Side-chain replacements in a nanobody against a short-chain dehydrogenase

The target was a short-chain dehydrogenase from the Bacteroidota/Chlorobiota group.

Target sequence: MGVVWITGASRGIGFATTEKFLSNGWQVVVLTRAIEKLEPLIEEYQGQLHICKLDLIQLDKVQLPNLPVDILINNAGALVNKPLSQVSIADLHKSYGVNVFGPYLLIQKLLPQFTEKAHIVNISSVGGIQGSLKFAGLSAYSSAKGAMNVLTECLQAEFEQETQWSFNALALGAVQTEMLKEAFPGLQAPLQPEQLSPFIFMFATTAHLVMRGKVLPVSMSTP

Starting nanobody, numbered sequentially along the chain: DVQLVESGGGLVQAGGSLRLSCAASGFTLDEYFMYWGRQAPGKGREWVSGIIFQVGVTAYAKSVKGRFTISRDNAKNTLYLQMNNLKPEDTALYYCARVEGGPNPKEYWGQGTQVTVSS

Co-folded model of the target and the binder:
């Protein structure tokens, strides 16, 4: 089995995906600010789980493990839900810092550790797809995810001729996560992270053979 | 024993249509990442269209988007490729593939079916 690196792994989709990879015999490197939910997995999966406690905006201040990168899952996200007139510069720095600059700089820093057929999977949003339905209050978030989608395509084009690396984005709809609860209290999403993590595992481990530079919308309950 | 058997190829005039079939045996089609590829004479393999069955997401090469449609029939354990408005550059051996994941993923191919588009 290989080595997968996952950001934002302490909760939601990142935690469920971490658990899915561990239960399938993978070594997992997690980059996360909080470790409390991960502690039971350390005991259960001794030797498989490597925890890097960090904030992605402080990546230059942290020494990362010298482990190969077979798969990188950029899952860390920050959702800002405010009318345009109320979005502060701090909100923009948070949204773009976590959703765009973090993945950008992490990929850049990890380049020397990418294995021959490394697969970089950016967890994005359907709201970032050109022409998709947009919702009031999500301009900072959805524009950042749009930038992530374009970044995915740009990096594939840059490395296409000289590497066998694959860069893809999964554009998700609403998933019942702590981030969603914080941004939209009381909202019930149609998907749980545990329903999505088997798909993310299958995609990350298989799709890079034939899909490169793709932004893929994901729907599990309806087309 | 994993087997993939392609059929439905042939000679067709430009602008015409063909429907390719890929009959799968030895596994359930619905449980794997499946795609259609093609290989023109003197060229490497090119992916054409893929499907992630668990979520029904499809993807198409730029050269075929809008003209080709991937689909499946789970009762028949068969993958399909509907090819419309065919062009001479679509001439190739078309094959379906099953992918097994991992850090060293493996592909299983059928023998393919020839499509020849005359101008």
């Amino acid at each position: 089995m290989g080595v997968v690196w996952i950001t934002g792994a302490s909760r939601g989709i990142g935690f469920a995906t971490t658990e899915k990879f561990l239960s399938n015999g993978w070594q997992v490197v997690v980059l996360t600010r909080a470790i409390e939910k991960l502690e039971p997995l350390i005991e259960e999966y001794q030797g498989q789980l490597h925890i890097c406690k960090l904030d992605l905006i402080q990546l230059d201040k942290v020494q990362l493990p010298n482990l190969p990168v077979d798969i990188l899952i950029n899952n860390a996200g920050a959702l800002v839900n405010k009318p345009l007139s109320q979005v502060s510069i701090a909100d923009l720095h948070k949204s773009y810092g976590v959703n765009v600059f973090g993945p950008y700089l992490l990929i850049q820093k990890l380049l020397p550790q990418f294995t021959e057929k490394a697969h970089i999977v950016n967890i994005s949003s359907v709201g970032g797809i050109q022409g998709s339905l947009k919702f009031a209050g999500l301009s900072a978030y959805s524009s950042a995810k749009g930038a992530m989608n374009v970044l995915t395509e740009c990096l594939q084009a840059e490395f296409e001729q000289e590497t066998q690396w694959s860069f893809n984005a999964l554009a998700l709809g609403a998933v019942q996560t702590e981030m969603l609860k914080e941004a939209f209290p009381g909202l019930q999403a149609p998907l749980q992270p545990e329903q999505l993590s088997p798909f993310i595992f299958m995609f990350a481990t298989t799709a890079h053979l034939v899909m490169r530079g793709k932004v893929l919308p994901v729907s599990m309950s309806t087309p | 024993d994993v087997q993939l058997v392609e059929s439905g190829g042939g000679l067709v005039q430009a602008g015409g249509s063909l429907r390719l079939s890929c009959a799968a045996s030895g596994f359930t089609l619905d449980e794997y990442f499946m795609y259609w590829g093609r290989q023109a004479p003197g060229k490497g393999r090119e992916w054409v269209s893929g499907i992630i069955f668990q979520v029904g997401v499809t993807a198409y090469a730029k050269s075929v988007k809008g003209r080709f449609t991937i689909s499946r029939d789970n009762a028949k354990n068969t993958l399909y490729l509907q090819m419309n408005n065919l062009k001479p550059e679509d001439t190739a051996l078309y094959y379906c593939a099953r992918v097994e994941g991992g850090p060293n993923p493996k592909e299983y191919w059928g023998q393919g079916t020839q499509v020849t588009v005359s101008s």

All structures and effects on binding described here were predicted by computer, and none was measured.

1. The first trial put methionine in place of Phe33, in the binder's CDR1. The starting design served as the template, meaning the best design so far, and it had no reliable placement on the target from which to read contacts. The calculation disfavored the replacement. The variant could not be placed reliably either, so no contact explained why a flexible chain fared worse than the ring.

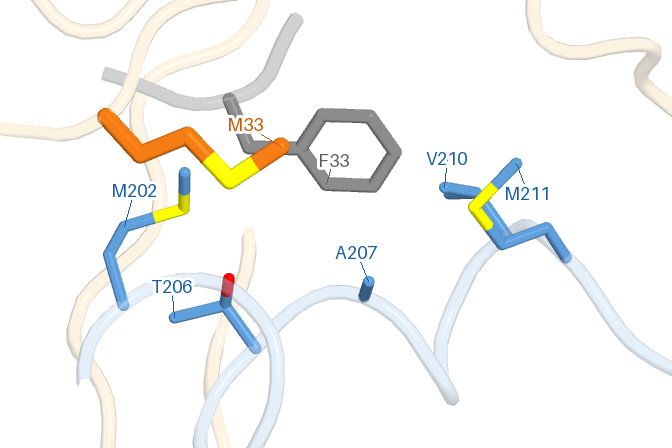
Methionine in place of Phe33 near target Met202, Thr206 and Val210, with the old side chain gray, the new one orange and target residues blue. The close-ups each come from a single predicted structure, whose polar contacts are dashed; the text goes by what most predictions agree on, which may be fewer bonds.

2. Isoleucine was tried in place of Phe33, whose partners were still unknown. This too was disfavored. The binding mode remained uncertain, but two poorer results with nonpolar residues suggested that hydrophobicity alone was not enough here.

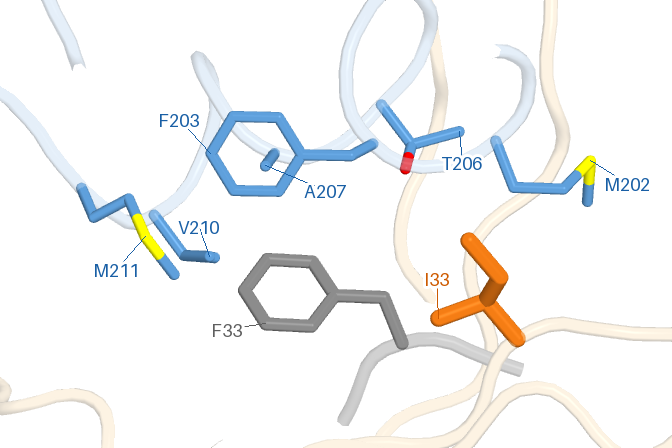
Isoleucine in place of Phe33, with target Met202, Phe203, Thr206 and Val210.

3. Aspartate went in place of Tyr35, another CDR1 residue with no assignable contacts. The variant was disfavored by the calculation and found no dependable position on the target. Either the lost ring or the added negative charge could have been responsible.

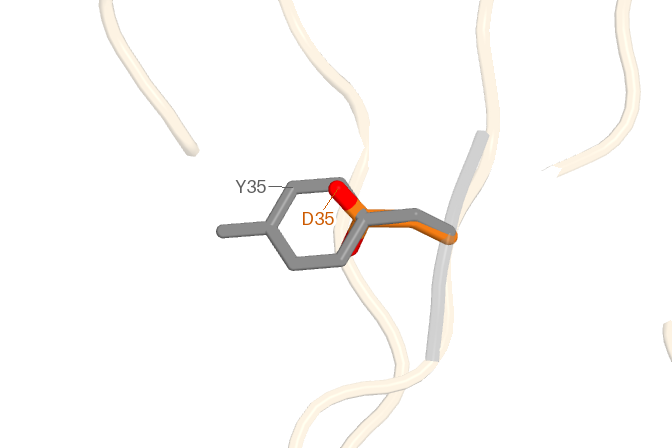
Aspartate in place of Tyr35, with the old binder laid onto the new pose and no target residue near enough to draw.

4. Isoleucine in place of Tyr35 exchanged the same ring for an uncharged, branched side chain. The calculation disfavored it, and tyrosine stayed. The complex was again unsettled, although charge alone could not account for both results at this position.

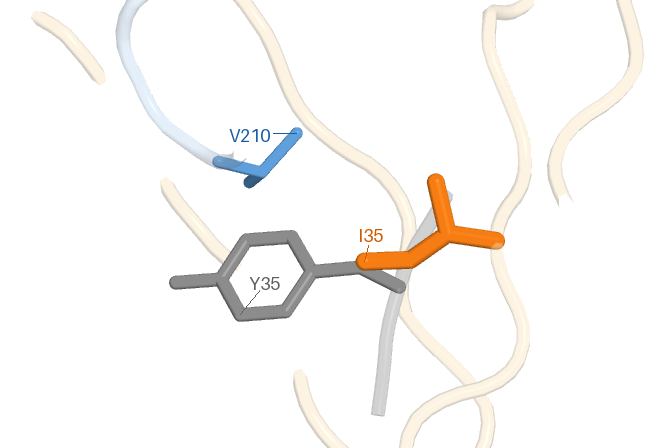
Isoleucine in place of Tyr35, beside target Val210.

5. Tyrosine in place of Phe33 added a hydroxyl to a ring whose contacts remained undefined. Even this conservative replacement was disfavored. No trustworthy structure emerged to explain it, but phenylalanine had outranked methionine, isoleucine and tyrosine, and it was retained.

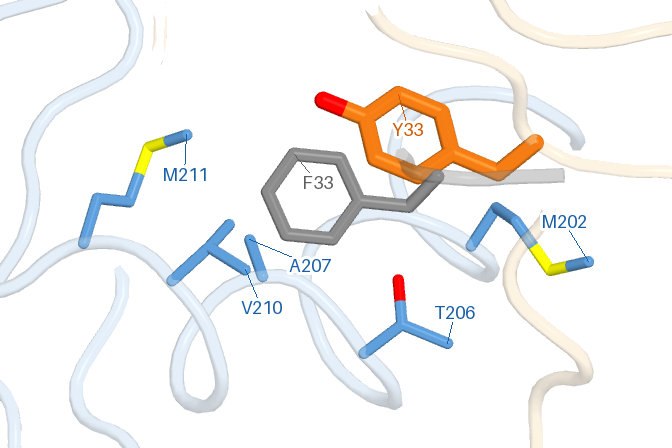
Tyrosine in place of Phe33, with target Met202, Thr206, Val210 and Met211.

6. In CDR2, proline was put in place of Gln54, which had no identifiable partner. The calculation strongly favored this variant, and it became the template. The nanobody now had a well-defined position, with Pro54 resting against Pro198 and Phe199 in a target helix. Proline restricts the backbone and presents a small nonpolar ring, so it may have both steadied the loop and suited this hydrophobic surface better than a polar amide.

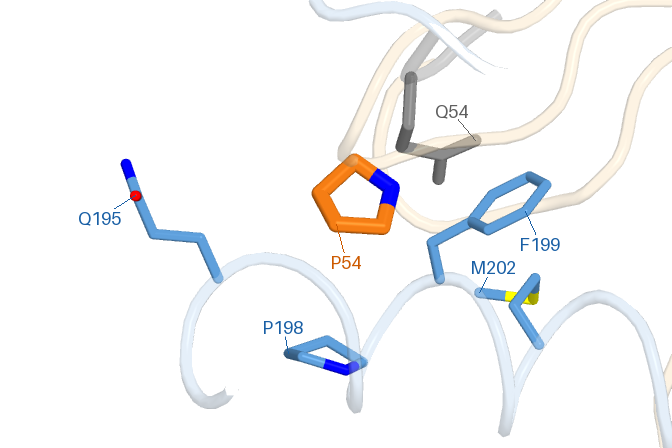
Proline in place of Gln54, with target Gln195, Pro198, Phe199 and Met202.

7. Glutamate was tried in place of Pro103, a CDR3 residue lying against target Trp26 and Asp70. It was heavily disfavored by the calculation. The nanobody could no longer be placed with confidence. A carboxylate near Asp70 would probably be repelled, and removing proline also took away a rigid ring suited to the face of tryptophan.

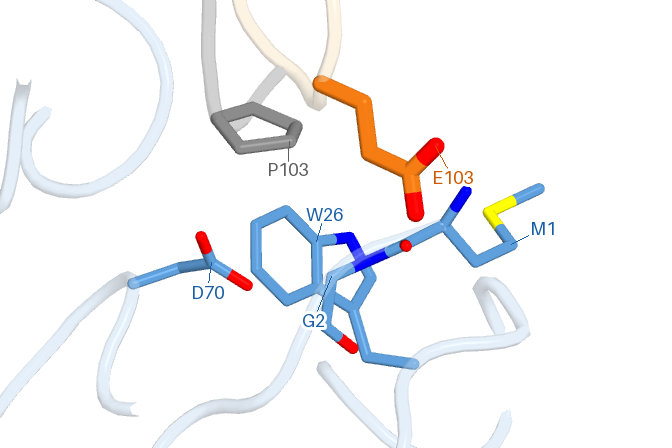
Glutamate in place of Pro103, laid onto the earlier design's pose near target Gly2, Trp26 and Asp70.

8. Aspartate went in place of Ala59, whose methyl group reached from CDR2 to target Met211. This replacement was favored and joined Pro54 in the template. Asp59 formed a salt bridge with target Lys214 and lay against both that residue and Leu216. The likely gain was the pairing of opposite charges beside a nonpolar patch, which alanine could not provide.

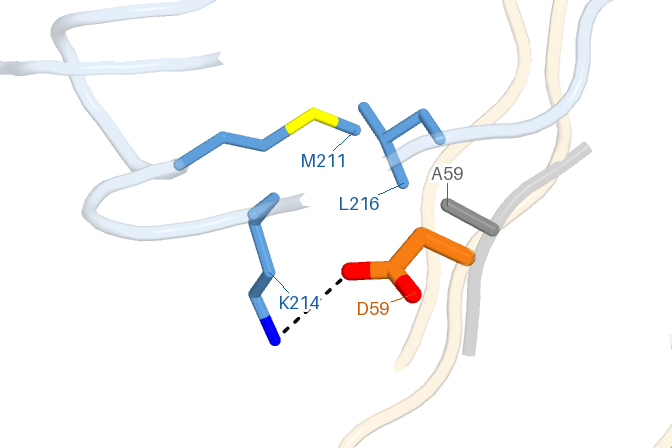
Aspartate in place of Ala59, with target Met211, Lys214 and Leu216.

9. Tryptophan was put in place of Val99, which sat in CDR3 against target Thr206 and Leu209. The calculation disfavored it by a wide margin, and the variant had no dependable binding mode. Valine already reached the helix, so the much larger indole probably could not fit without pushing the two surfaces apart.

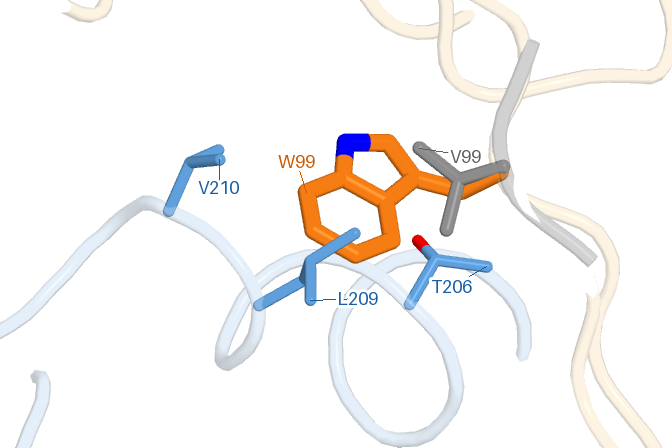
Tryptophan in place of Val99, laid onto the earlier design's pose near target Thr206, Leu209 and Val210.

10. Proline went in place of Val57, a CDR2 residue that touched Phe199 in the target's helix and Leu216 and Val218 in its strand. The variant was strongly disfavored. Pro57 kept only Phe199, and binder Glu107 lost target Leu209, although binder Phe53 gained Met202. Valine's branched side chain apparently spanned helix and strand in a way that proline's ring could not. Proline may also have distorted the backbone, so its benefit at position 54 was no guide to the rest of the loop.

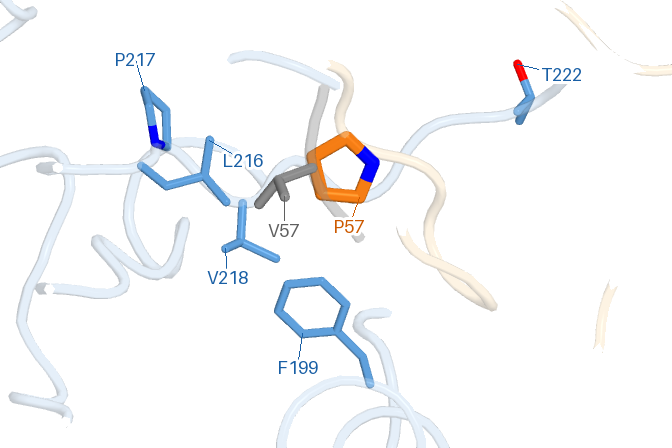
Proline in place of Val57, with target Phe199, Leu216 and Val218.

11. Glutamine was tried in place of Gly102, whose main chain in CDR3 was hydrogen-bonded to the main chain of target Thr205. The calculation sharply disfavored the replacement, and no reliable complex remained. Such a bond requires the backbones to approach closely. Glycine, with no side chain and an unusually wide range of backbone angles, probably allowed that approach without straining the loop.

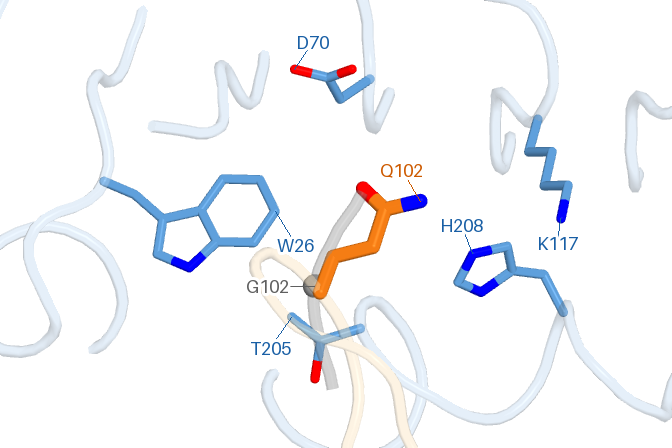
Glutamine in place of Gly102, with target Trp26, Asp70, Thr205 and His208.

12. Arginine went in place of Pro54, which in the current template only grazed target Ser219, Met220 and Thr222. This was disfavored, and proline stayed. Arg54 found no lasting partner, while a contact with target Met202 passed from binder Ile52 to Phe53. That proline was preferred to both glutamine and arginine, even when its own contacts were light, suggested that much of its value lay in shaping CDR2.

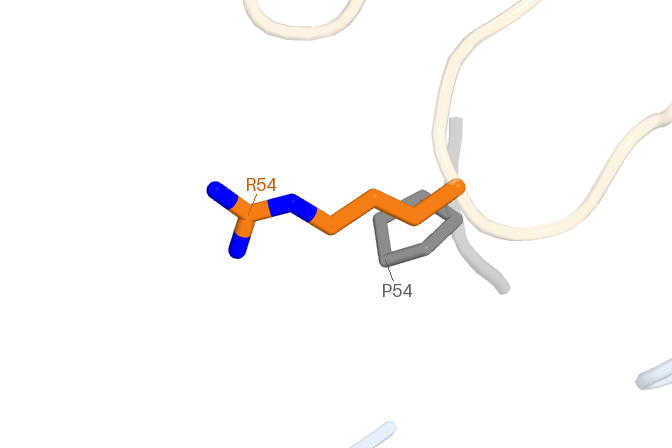
Arginine in place of Pro54, with no target residue close enough to draw.

13. Tyrosine was put in place of Pro103, then nestled against target Gly2, Trp26 and Asp70. The result was strongly disfavored by the calculation. Tyr103 touched Met1, Gly2 and Asp70 but not Trp26, and a new hydrogen bond from the backbone of binder Gly56 to target Ser219 did not compensate. Since neutral tyrosine and charged glutamate both fared badly, the common cause was probably the loss of proline's shape and its fit against Trp26.

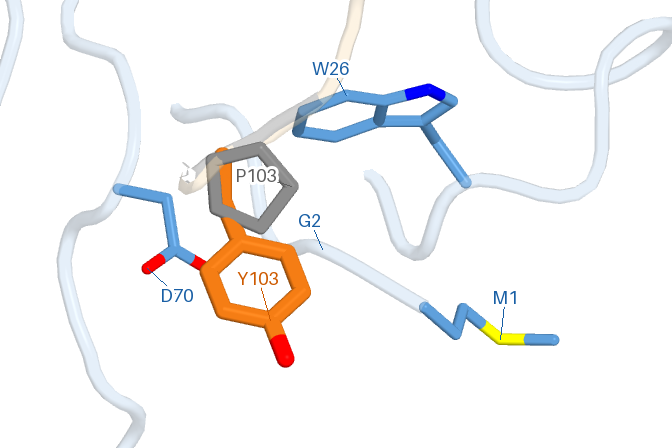
Tyrosine in place of Pro103, with target Met1, Gly2, Trp26 and Asp70.

14. Aspartate in place of Gly102 added a short acidic side chain at the backbone link to target Thr205. The calculation heavily disfavored it. The link survived, and Asp102 even touched target Trp26 and hydrogen-bonded to His208. However, the neighboring binder residue Pro103 left target Gly2, Trp26 and Asp70 for Met1. Together with the glutamine result, this suggested that a side chain here disturbed the seating of CDR3, at a cost greater than any contacts it added.

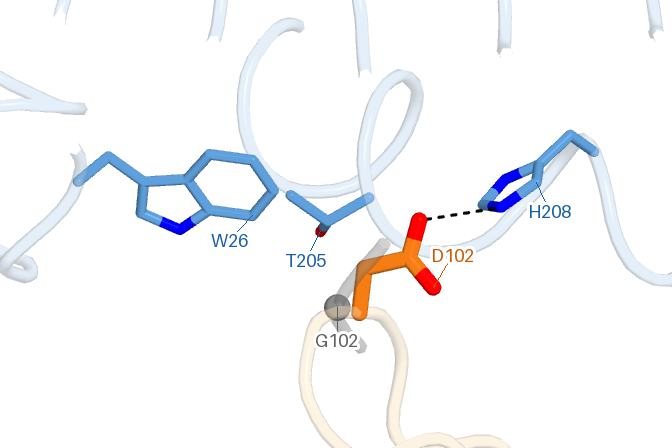
Aspartate in place of Gly102, with target Trp26, Thr205 and His208.

15. Phenylalanine went in place of Ile52, a CDR2 residue in contact with target Phe199, Met202 and Phe203. Favored by the calculation, this variant became the template. Phe52 kept those partners and also reached Ala207 and Met211, both of which binder Phe33 gave up. Binder Phe33 and Phe53 gained target Met202, and binder Asp59 gained Met211, while binder Val55 lost Met220. The larger ring probably filled this hydrophobic patch more completely, though the shifts around it may also have contributed.

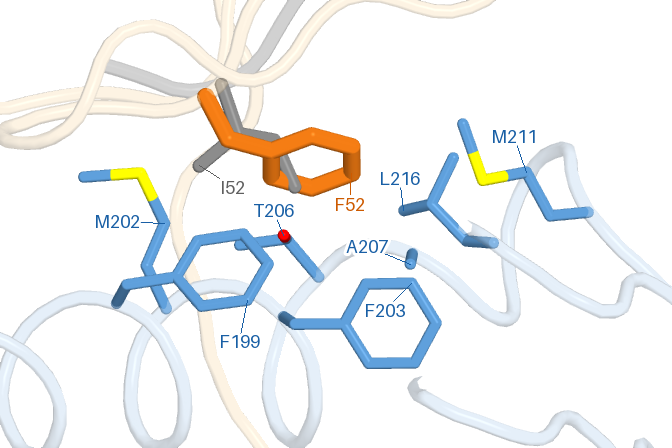
Phenylalanine in place of Ile52, with target Phe199, Met202, Phe203, Ala207 and Met211.

16. Isoleucine was tried in place of Tyr32, a CDR1 residue that only brushed target Met202. The calculation was essentially indifferent, so the template kept tyrosine. Ile32 made the same marginal contact. Binder Glu31 gained a salt bridge with target Lys20 and binder Val55 regained Met220, but binder Phe33 and Phe53 lost Met202 and binder Pro54 lost Pro198. These changes may have offset one another, and position 32 itself seemed to contribute little.

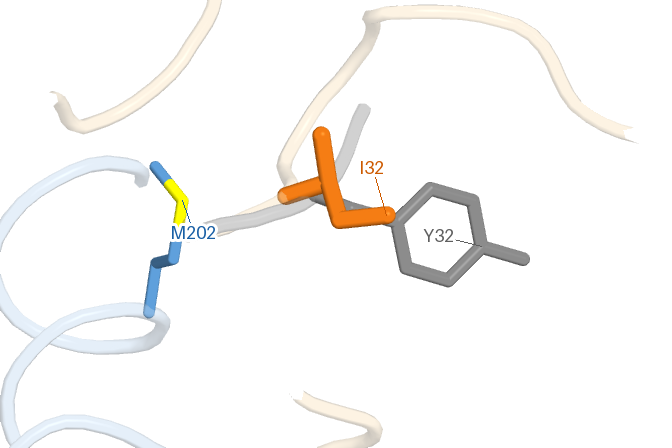
Isoleucine in place of Tyr32, beside target Met202.

The best design overall was that of trial 15, with phenylalanine in place of Ile52, proline in place of Gln54 and aspartate in place of Ala59, all in CDR2. It was strongly favored over the starting design, and its interface was predicted with confidence.

Final nanobody: DVQLVESGGGLVQAGGSLRLSCAASGFTLDEYFMYWGRQAPGKGREWVSGIFFPVGVTDYAKSVKGRFTISRDNAKNTLYLQMNNLKPEDTALYYCARVEGGPNPKEYWGQGTQVTVSS

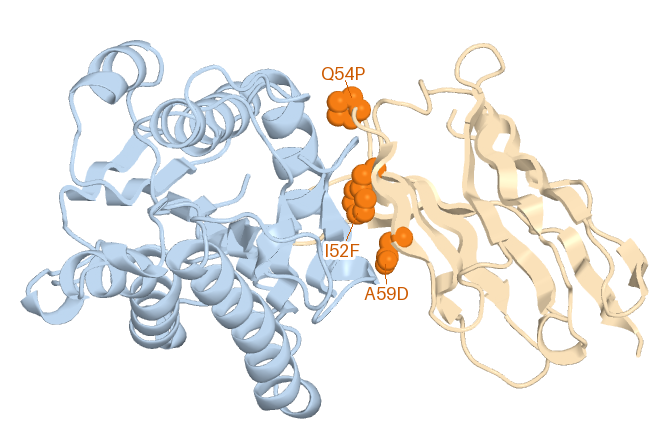
The whole final complex, with the target pale blue, the binder pale orange and side chains that differ from the start as orange spheres.

The predictions favored a binder that covered the target's largely hydrophobic stretch from Pro198 to Met211 and the adjoining strand. In CDR2 this meant an aromatic ring at position 52 against target Phe199, Met202 and Phe203, a rigid proline at 54, a branched valine at 57 spanning helix and strand, and an acid at 59 to pair with target Lys214. Binder Phe33, Tyr35 and framework Trp47 supplied aromatic surface around target Val210, although the first two were varied only before the binding mode was defined and Trp47 was never varied.

In CDR3, the predictions favored compact residues and a preserved loop shape: valine at 99 against target Thr206 and Leu209, glycine at 102 for the backbone bond to Thr205, and proline at 103 against Trp26, with its backbone hydrogen-bonded to His208. The replacements to avoid, by the same predictions, were tryptophan's bulk at 99, a side chain at 102, proline at 57 and removal of proline at 54 or 103. A new contact was of little use when it came at the expense of these anchoring residues.